A lone glutamine sat among the isoleucines and leucines of a helix in the binding site on the target, glutamine--fructose-6-phosphate aminotransferase [isomerizing] from an Oscillospiraceae bacterium. The binder was a 124-residue nanobody. All structures and effects on binding described here were computed predictions, not measurements.

Target sequence: MLLSDTEKIKPFAETANSSGYICFIGRGLDYCTAMEASLKLKEISYIPCEAYAAGELKHGTISLIDKDSLTVALCGFNELKSKTVSNVNEVKARDGKIITVADSDADIIIPETMDLFTPMLEIIPMQLLAYYTALSRGCPIDKPRNLAKSVTVE

Starting nanobody: QVQLQESGGGLVQAGGSLRLSCTVSGRTDSVYGGGWFRQAAGKGREFVAAMNVRDGSTYHTDSVKGRFTISKDSAKNTMYLQMNSLKPEDTAVYYCAHLGLPSGSSRLVFELNWGQGTQVTVSS

Predicted starting complex, target first:
Amino acid sequence: MLLSDTEKIKPFAETANSSGYICFIGRGLDYCTAMEASLKLKEISYIPCEAYAAGELKHGTISLIDKDSLTVALCGFNELKSKTVSNVNEVKARDGKIITVADSDADIIIPETMDLFTPMLEIIPMQLLAYYTALSRGCPIDKPRNLAKSVTVE
Amino acid sequence: QVQLQESGGGLVQAGGSLRLSCTVSGRTDSVYGGGWFRQAAGKGREFVAAMNVRDGSTYHTDSVKGRFTISKDSAKNTMYLQMNSLKPEDTAVYYCAHLGLPSGSSRLVFELNWGQGTQVTVSS
């Protein structure tokens, strides 16, 4: 039973582990979630990673996108999804690896729900990604060096 | 299948307190997050509070911040909503929800499972 969850997550963790550069992108509130996802992966796996607003990827950091990079696109808010798809296509045009998170037509599917709940629905898959990436690298998962409860907005 | 059962609702005077419980049965090792939603008569369901089961972080909507606290007891597979300083505006059916991975999909698809709801009525 536990093996089926591990089997679903492992390919994403292997992609992250094999990437020299990882970025998280999102538009609007998805950008805030992208920042938290990037911090979590960095904290427990020690992979260099960053978060960008999706529009800034086109103009700021696009030179870092190549076949050895991974871009994780957070598309939790449907009204911005088509614009984020355009950013995803730009990454693909540069041979960048991509993982998408959305309520449909994505690599990781989250439930459609209310806007205030969406960041939690996105961050949970990102924490699982970070956990299994760190596990595959042999990092100390039970006692991360800098893990403190850092959810700051309550 | 994950099954959710709410309890602890009822009638309470304004300013009072209630603790709602949501007990999870079935495949509990696939539960990654939980939350409370409410639906007042004639309105849509709205978010109240959520908890990330993996790291224990919590989220509360602004109208309940400081008054309501979500928590869990992993040994009992139970999530709680402690509701203090209740107001008539808090009157609603309260639903618990859990975010999990259904076992029948080969894709990474997260789903919400819902309880049946428990009525909370706050009189002035």
């Amino acid at each position: 039973m536990l093996l089926s969850d591990t089997e679903k997550i492992k390919p994403f963790a292997e992609t992250a582990n094999s990437s020299g550069y990882i970025c998280f992108i999102g538009r609007g509130l998805d950008y805030c979630t992208a920042m938290e996802a990037s911090l979590k992966l960095k904290e427990i796996s020690y992979i260099p990673c960053e978060a960008y607003a999706a529009g800034e990827l086109k103009h700021g950091t696009i030179s870092l996108i190549d076949k050895d990079s991974l871009t994780v696109a957070l598309c939790g808010f449907n009204e911005l999804k088509s614009k984020t798809v355009s950013n995803v296509n730009e990454v693909k045009a540069r041979d960048g690896k991509i993982i998408t998170v959305a309520d449909s037509d994505a690599d990781i599917i989250i439930p459609e729900t209310m806007d205030l709940f969406t960041p939690m629905l996105e961050i949970i898959p990102m924490q699982l990604l970070a956990y299994y990436t760190a596990l595959s690298r042999g990092c100390p998962i039970d006692k991360p060096r800098n893990l403190a409860k850092s959810v700051t907005v309550e | 299948q994950v099954q959710l059962q709410e309890s602890g609702g009822g009638l309470v005077q304004a300013g009072g307190s209630l603790r709602l419980s949501c007990t999870v049965s079935g495949r509990t090792d696939s539960v990654y997050g939980g939350g409370w939603f409410r639906q007042a008569a004639g309105k849509g369901r709205e978010f109240v509070a959520a908890m990330n089961v993996r790291d224990g972080s919590t989220y509360h909507t602004d109208s309940v911040k400081g008054r309501f606290t979500i928590s869990k007891d992993s040994a009992k597979n139970t999530m709680y909503l402690q509701m203090n300083s209740l107001k008539p505006e808090d009157t609603a059916v309260y639903y618990c929800a859990h975010l999990g991975l259904p076992s029948g999909s080969s894709r990474l698809v997260f789903e919400l499972n819902w309880g049946q709801g428990t009525q909370v009525t706050v009189s002035s």

Numbering ran sequentially along each chain, not by an antibody scheme. At the start, the binder's CDR3 paired backbone to backbone with the target strand at Ile109, its framework phenylalanines covered target Phe117, and its CDR2 hydrogen-bonded to the glutamine, Gln127. Each candidate was built on and compared with the current lead, the best design up to that point.

Introduced into the binder, Asp55→Asn lowered the predicted affinity. The aspartate had hydrogen-bonded to target Gln127, whereas the asparagine only grazed it, suggesting that the carboxylate was a better partner for the glutamine's amide.

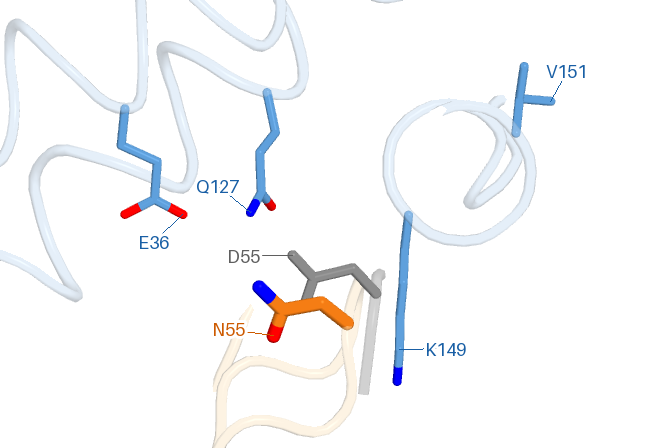
Asp55→Asn near target Glu36 and Gln127, with the old side chain gray, the new one orange and target residues blue. Dashes in these pictures mark polar contacts in a single prediction; the text goes by what most predictions agree on, which may be fewer bonds.

Following Arg54→Ile, the binder was predicted to hold the target more tightly, and it became the current lead. The CDR2 arginine had hardly reached target Gln127 and Leu128, but isoleucine rested against both and against Ile124. A nonpolar side chain probably suited this largely hydrophobic helix better than a charged one.

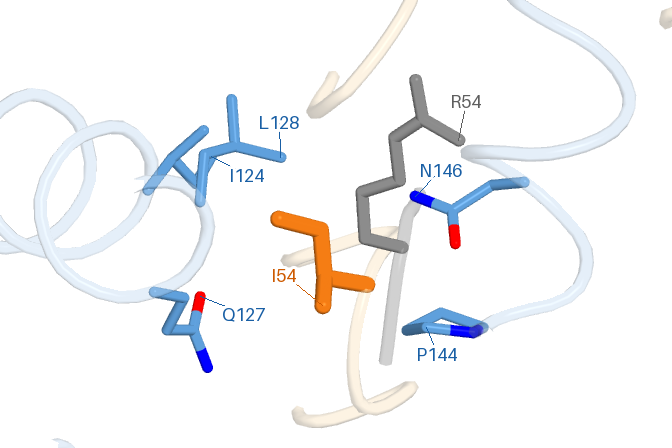
Arg54→Ile beside target Ile124, Gln127 and Leu128.

When Tyr32→Phe was applied, modelled binding persisted about unchanged, and the replacement was not kept. Either CDR1 ring lay against target Ile124 and Leu128, with phenylalanine also meeting Thr6, so the hydroxyl appeared dispensable.

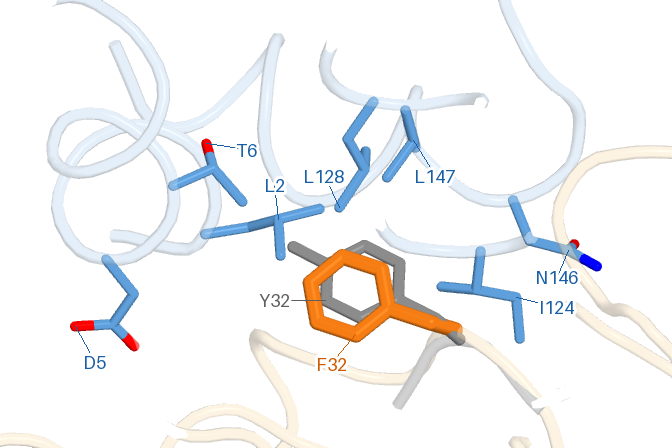
Tyr32→Phe with target Thr6, Ile124 and Leu128.

Scoring Asp55→Ser/Phe110→Leu suggested poorer binding. Serine lost the hydrogen bond to target Gln127. In CDR3, leucine preserved the backbone bond to target Ile109 and the contact with Pro125, but gave up the ring's contacts with Ile108 and Leu128. Binder Ile54 also came off target Ile124. Either replacement could have caused the decline.

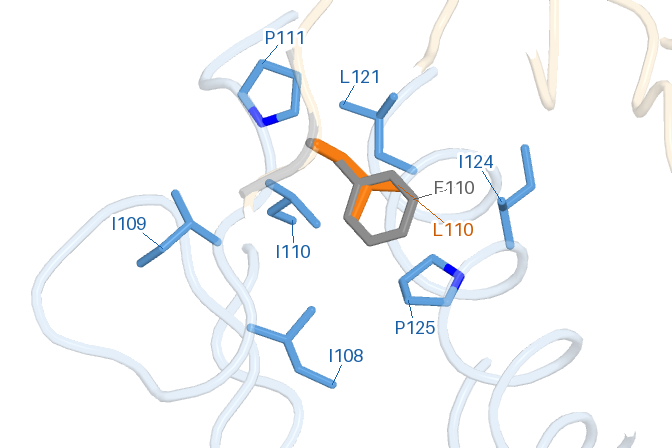
Phe110→Leu near target Ile108, Ile109 and Pro125.

On evaluation, Tyr59→Phe/Glu111→Asp was expected to bind about as strongly as the current lead, which stayed in place. In CDR2, Tyr59 had only brushed target Met120, and phenylalanine found no lasting partner. Both acids at CDR3 position 111 made only marginal contact with target Pro111.

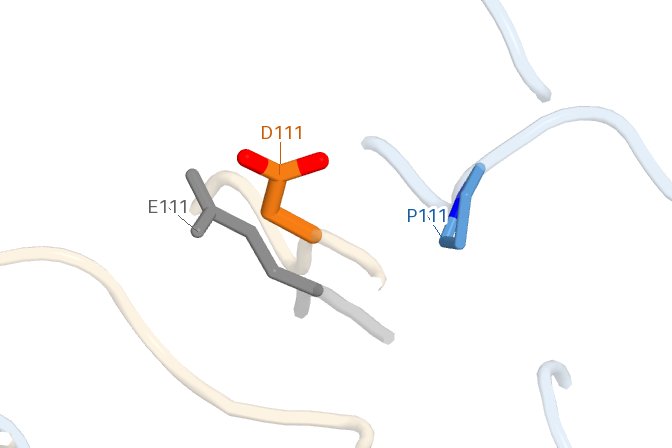
Glu111→Asp beside target Pro111.

The Ile54→His candidate was compared with the current lead, and its predicted binding was judged worse. Histidine leaned on target Leu147 in place of Ile124, Gln127 and Leu128. Like arginine, it seemed too polar or the wrong shape for that helical surface.

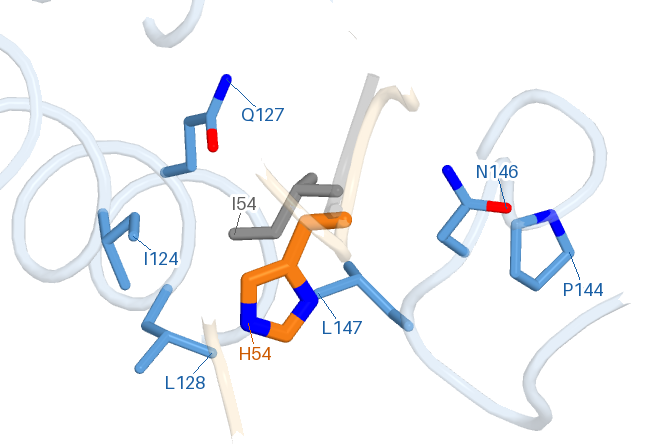
Ile54→His among target Ile124, Gln127, Leu128 and Leu147.

Introduced together, Ser57→Arg/Leu101→Asp improved the predicted affinity, and both were carried forward. In CDR2, a serine with no stable partner gave way to an arginine that formed a salt bridge with target Glu36. In CDR3, leucine had pressed on target Asp5, while aspartate only skimmed Ser4, Asp5 and Thr6. Binder Leu108 gained a backbone bond to target Asp107 but left Ile108, binder Ser105 lost its bond to target Lys8, and binder Asp55 now lay near the like-charged Glu36. The salt bridge was a plausible source of the gain, though neither replacement was tested alone.

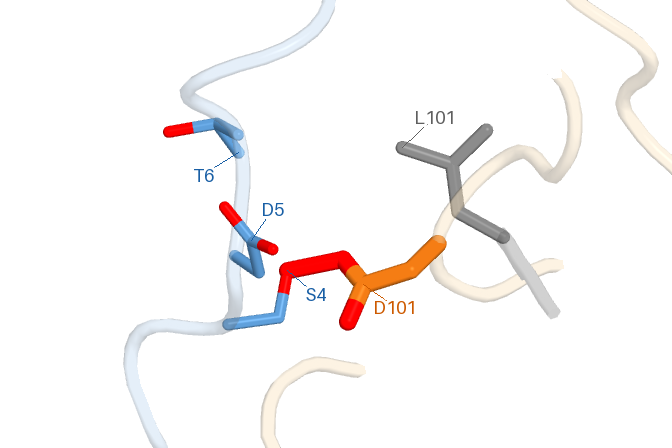
Leu101→Asp near target Ser4, Asp5 and Thr6.

Following Leu108→Gly, the binder was expected to bind far less tightly. The CDR3 leucine had nestled against target Lys8, Ile9 and Phe12. Glycine made backbone bonds to target Lys8 and Ile109, but the packing vanished and the binder shifted. Backbone pairing apparently could not make up for the missing side chain.

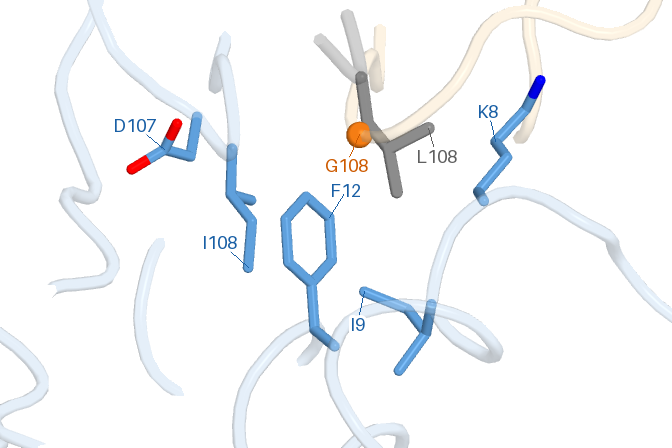
Leu108→Gly with target Lys8, Ile9 and Phe12.

When Asn52→Tyr/Arg107→Leu was applied, predicted binding weakened sharply. Asn52 in CDR2 had hydrogen-bonded to target Gln127 and touched Met120 and Ile124, while Arg107 in CDR3 had bonded to the backbone of target Ala106. The candidate could not be placed reliably, so its contacts were unknown. Crowding by tyrosine or the loss of either bond might have been responsible.

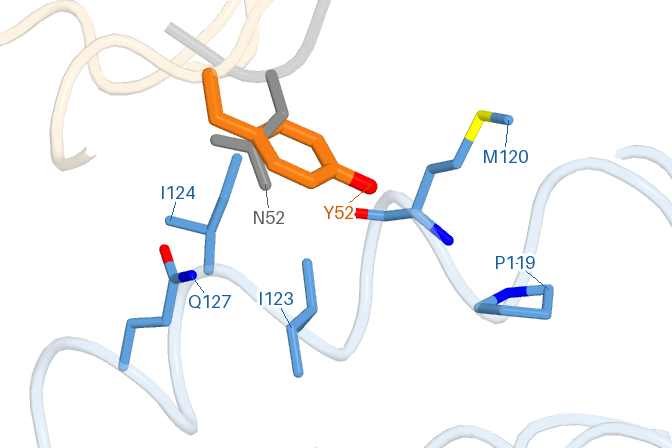
Asn52→Tyr near target Met120, Ile124 and Gln127.

Scoring Leu108→Gln/Phe110→Ser suggested much poorer binding. Glutamine lay against target Ile109 and Pro111, away from the leucine's place by Ile9 and Phe12. Serine scarcely reached target Pro111 and lost the ring's contacts with Ile108, Pro125 and Leu128. Binder Val109 took over the backbone pairing with target Ile109, as though the loop had slipped without its hydrophobic anchors.

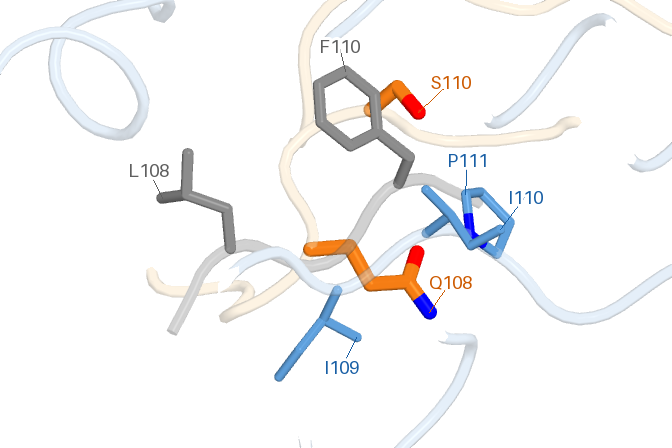
Leu108→Gln/Phe110→Ser by target Ile109, Ile110 and Pro111, with the old binder laid onto the new pose.

Once evaluated, Gly33→Leu was predicted to bind more strongly than the current lead and took its place. The CDR1 glycine had made little contact with target Ile124, whereas leucine engaged both Ile124 and Phe117. Binder Phe47 gained contact with target Met120 as binder Ala50 and Asn52 lost it, and Ala50 also left target Phe117. The leucine probably filled a hydrophobic gap, outweighing those losses.

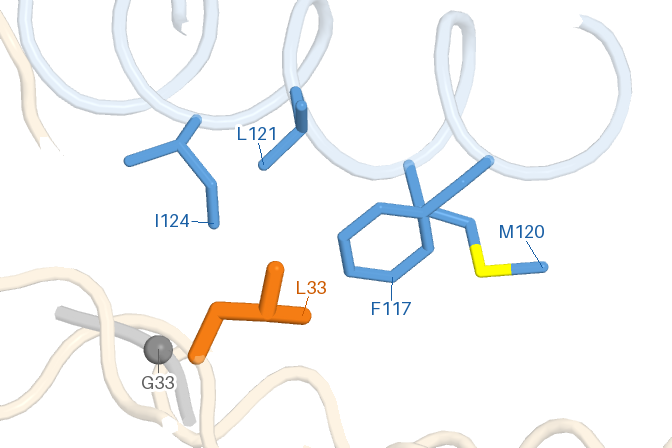
Gly33→Leu among target Phe117, Met120, Leu121 and Ile124.

The Leu112→Ile candidate was judged equivalent to the current lead in predicted binding and was set aside. This CDR3 position kept its contact with target Pro111 but lost Phe117, perhaps at little cost because other binder residues still covered that ring.

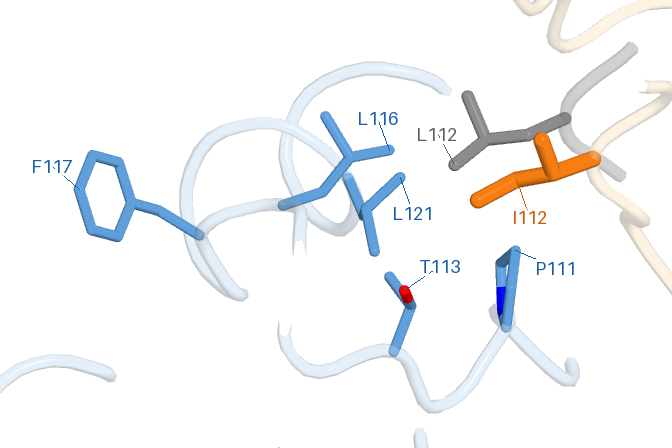
Leu112→Ile near target Pro111 and Phe117.

Introduced into the binder, Ser106→Gly conserved the computed affinity and was not adopted. Both versions of this CDR3 residue merely skirted target Phe12 and Asp107. A new hydrogen bond from binder Ser30 to the backbone of target Ser4 brought no evident benefit.

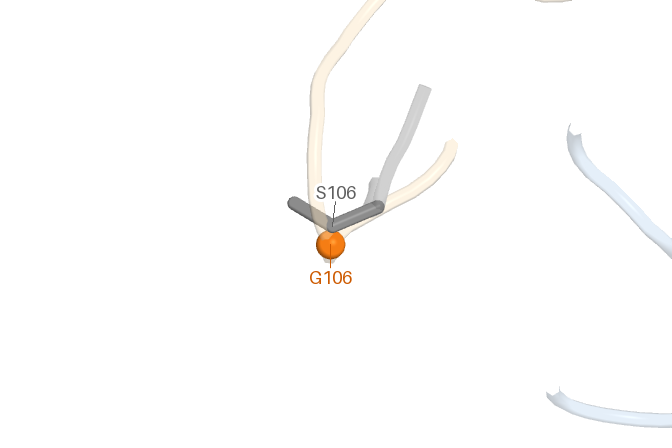
Ser106→Gly, with no target residue close enough to be drawn.

Following Ile54→Leu/Leu99→Asp, the binder was predicted to bind far less tightly. Leucine at 54 retained target Ile124, Gln127 and Leu128, though not Tyr131. In CDR3, Leu99 had fitted against target Pro111, Leu121 and Ile124, and aspartate gave up nearly all of that. A charge on this nonpolar patch was the likelier cause, although it was not isolated. A new salt bridge from binder Asp101 to target Lys8 did not rescue the candidate.

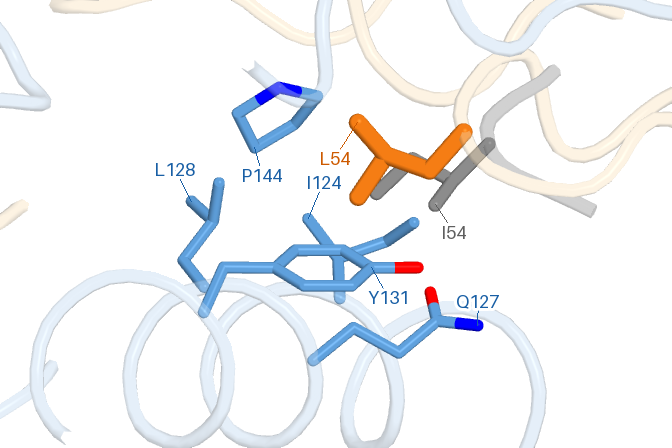
Ile54→Leu beside target Ile124, Gln127, Leu128 and Tyr131.

When Leu99→Gln/Phe110→Asn was applied, modelled binding weakened greatly. The original side chains had together covered target Ile108, Pro111, Leu121, Ile124, Pro125 and Leu128. No trustworthy arrangement emerged for the new complex, but the result suggested that even uncharged polar groups suited this surface poorly.

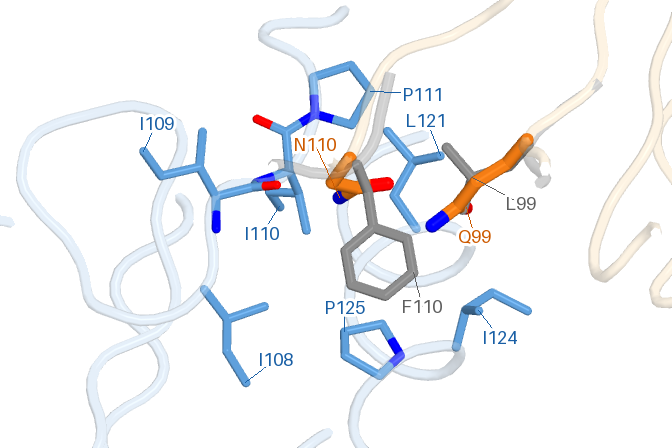
Leu99→Gln/Phe110→Asn laid onto the earlier design's pose, near target Ile108, Pro111, Leu121, Ile124 and Pro125.

Scoring Asp29→Glu suggested unchanged binding, and the current lead stood. Neither acid at this CDR1 position made a persistent contact with the target, so the extra length presumably had nothing to engage.

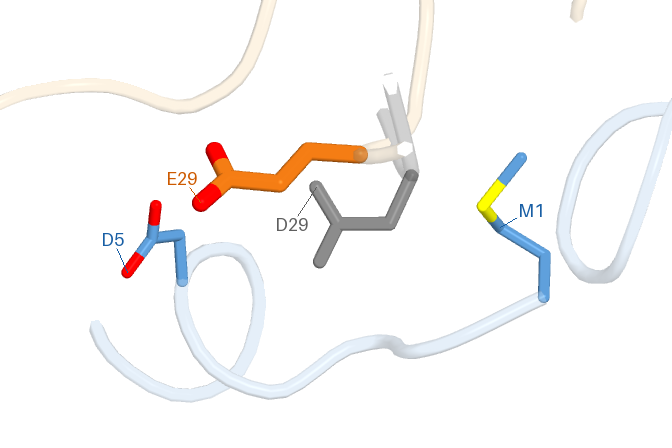
Asp29→Glu near target Met1 and Asp5, with the old binder laid onto the new pose.

On evaluation, Glu111→Ile was expected to bind more weakly than the current lead. Both side chains only grazed target Pro111. Binder Arg107 lost contact with target Ile109, while binder Leu33 and Leu108 picked up target Met120 and Ile108, respectively. These contacts did not clearly explain the decline.

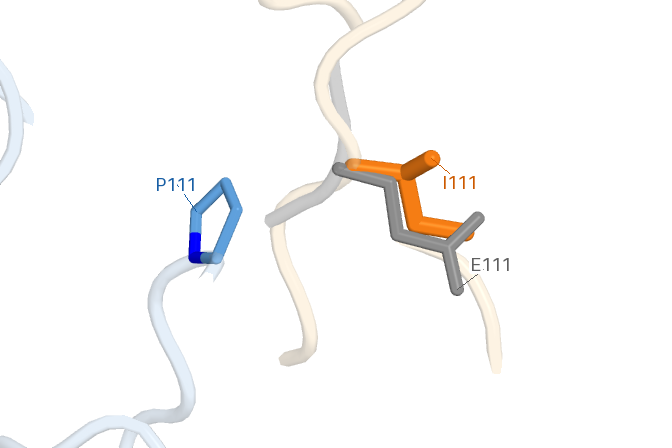
Glu111→Ile beside target Pro111.

The Ile54→Met candidate was judged equivalent to the current lead in modelled binding and was not retained. Methionine held target Ile124, Gln127 and Leu128 while losing Tyr131, consistent with nonpolar coverage of the helix mattering more than exact shape.

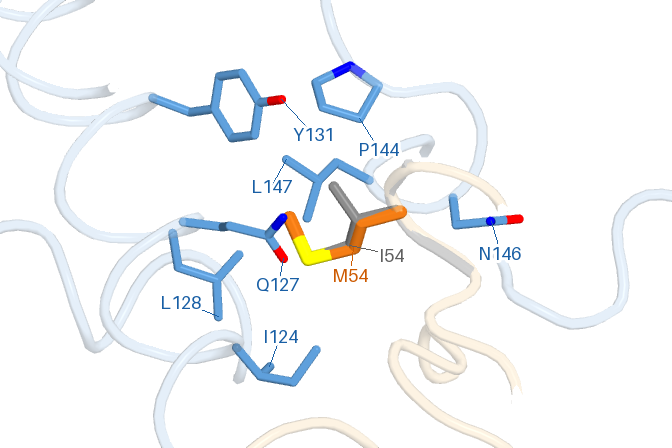
Ile54→Met with target Ile124, Gln127, Leu128 and Tyr131.

The best design overall carried Gly33→Leu/Arg54→Ile/Ser57→Arg/Leu101→Asp. Its predicted binding was far better than that of the start, and its interface was modelled with confidence.

Final nanobody: QVQLQESGGGLVQAGGSLRLSCTVSGRTDSVYLGGWFRQAAGKGREFVAAMNVIDGRTYHTDSVKGRFTISKDSAKNTMYLQMNSLKPEDTAVYYCAHLGDPSGSSRLVFELNWGQGTQVTVSS

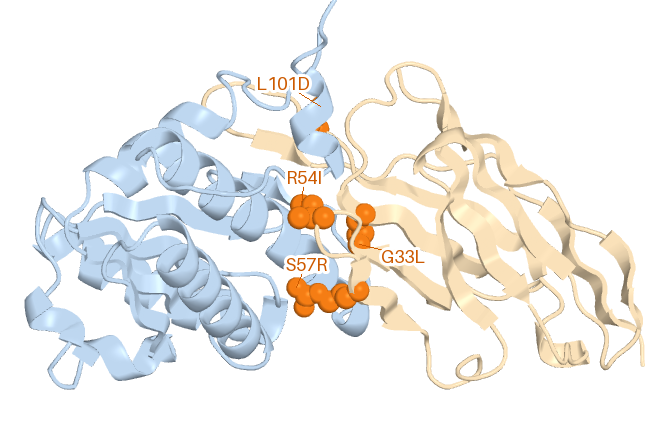
The whole final complex, with the target pale blue, the binder pale orange and side chains that differ from the start as orange spheres.

The predictions favored a binder that covered the target's hydrophobic helices while pairing its CDR3 backbone with the strand at target Ile109. Large nonpolar side chains at binder Leu99, Leu108 and Phe110 appeared to carry that interface, though only Leu108 was tested alone. Leucine was preferred to glycine at binder position 33, joining framework Phe37 and Phe47 around target Phe117. Binder position 54 did best with isoleucine or methionine, and position 32 accepted tyrosine or phenylalanine.

At the polar edge, the favored design kept binder Asn52 and Asp55 bonded to target Gln127, and set binder Arg57, introduced together with Asp101, opposite target Glu36. Modest replacements at binder positions 29, 59, 106, 111 and 112 made little difference. The predictions argued against small or polar residues at the CDR3 anchors, arginine or histidine at 54, giving up the carboxylate at 55, isoleucine at 111, and tyrosine at 52 combined with leucine at 107.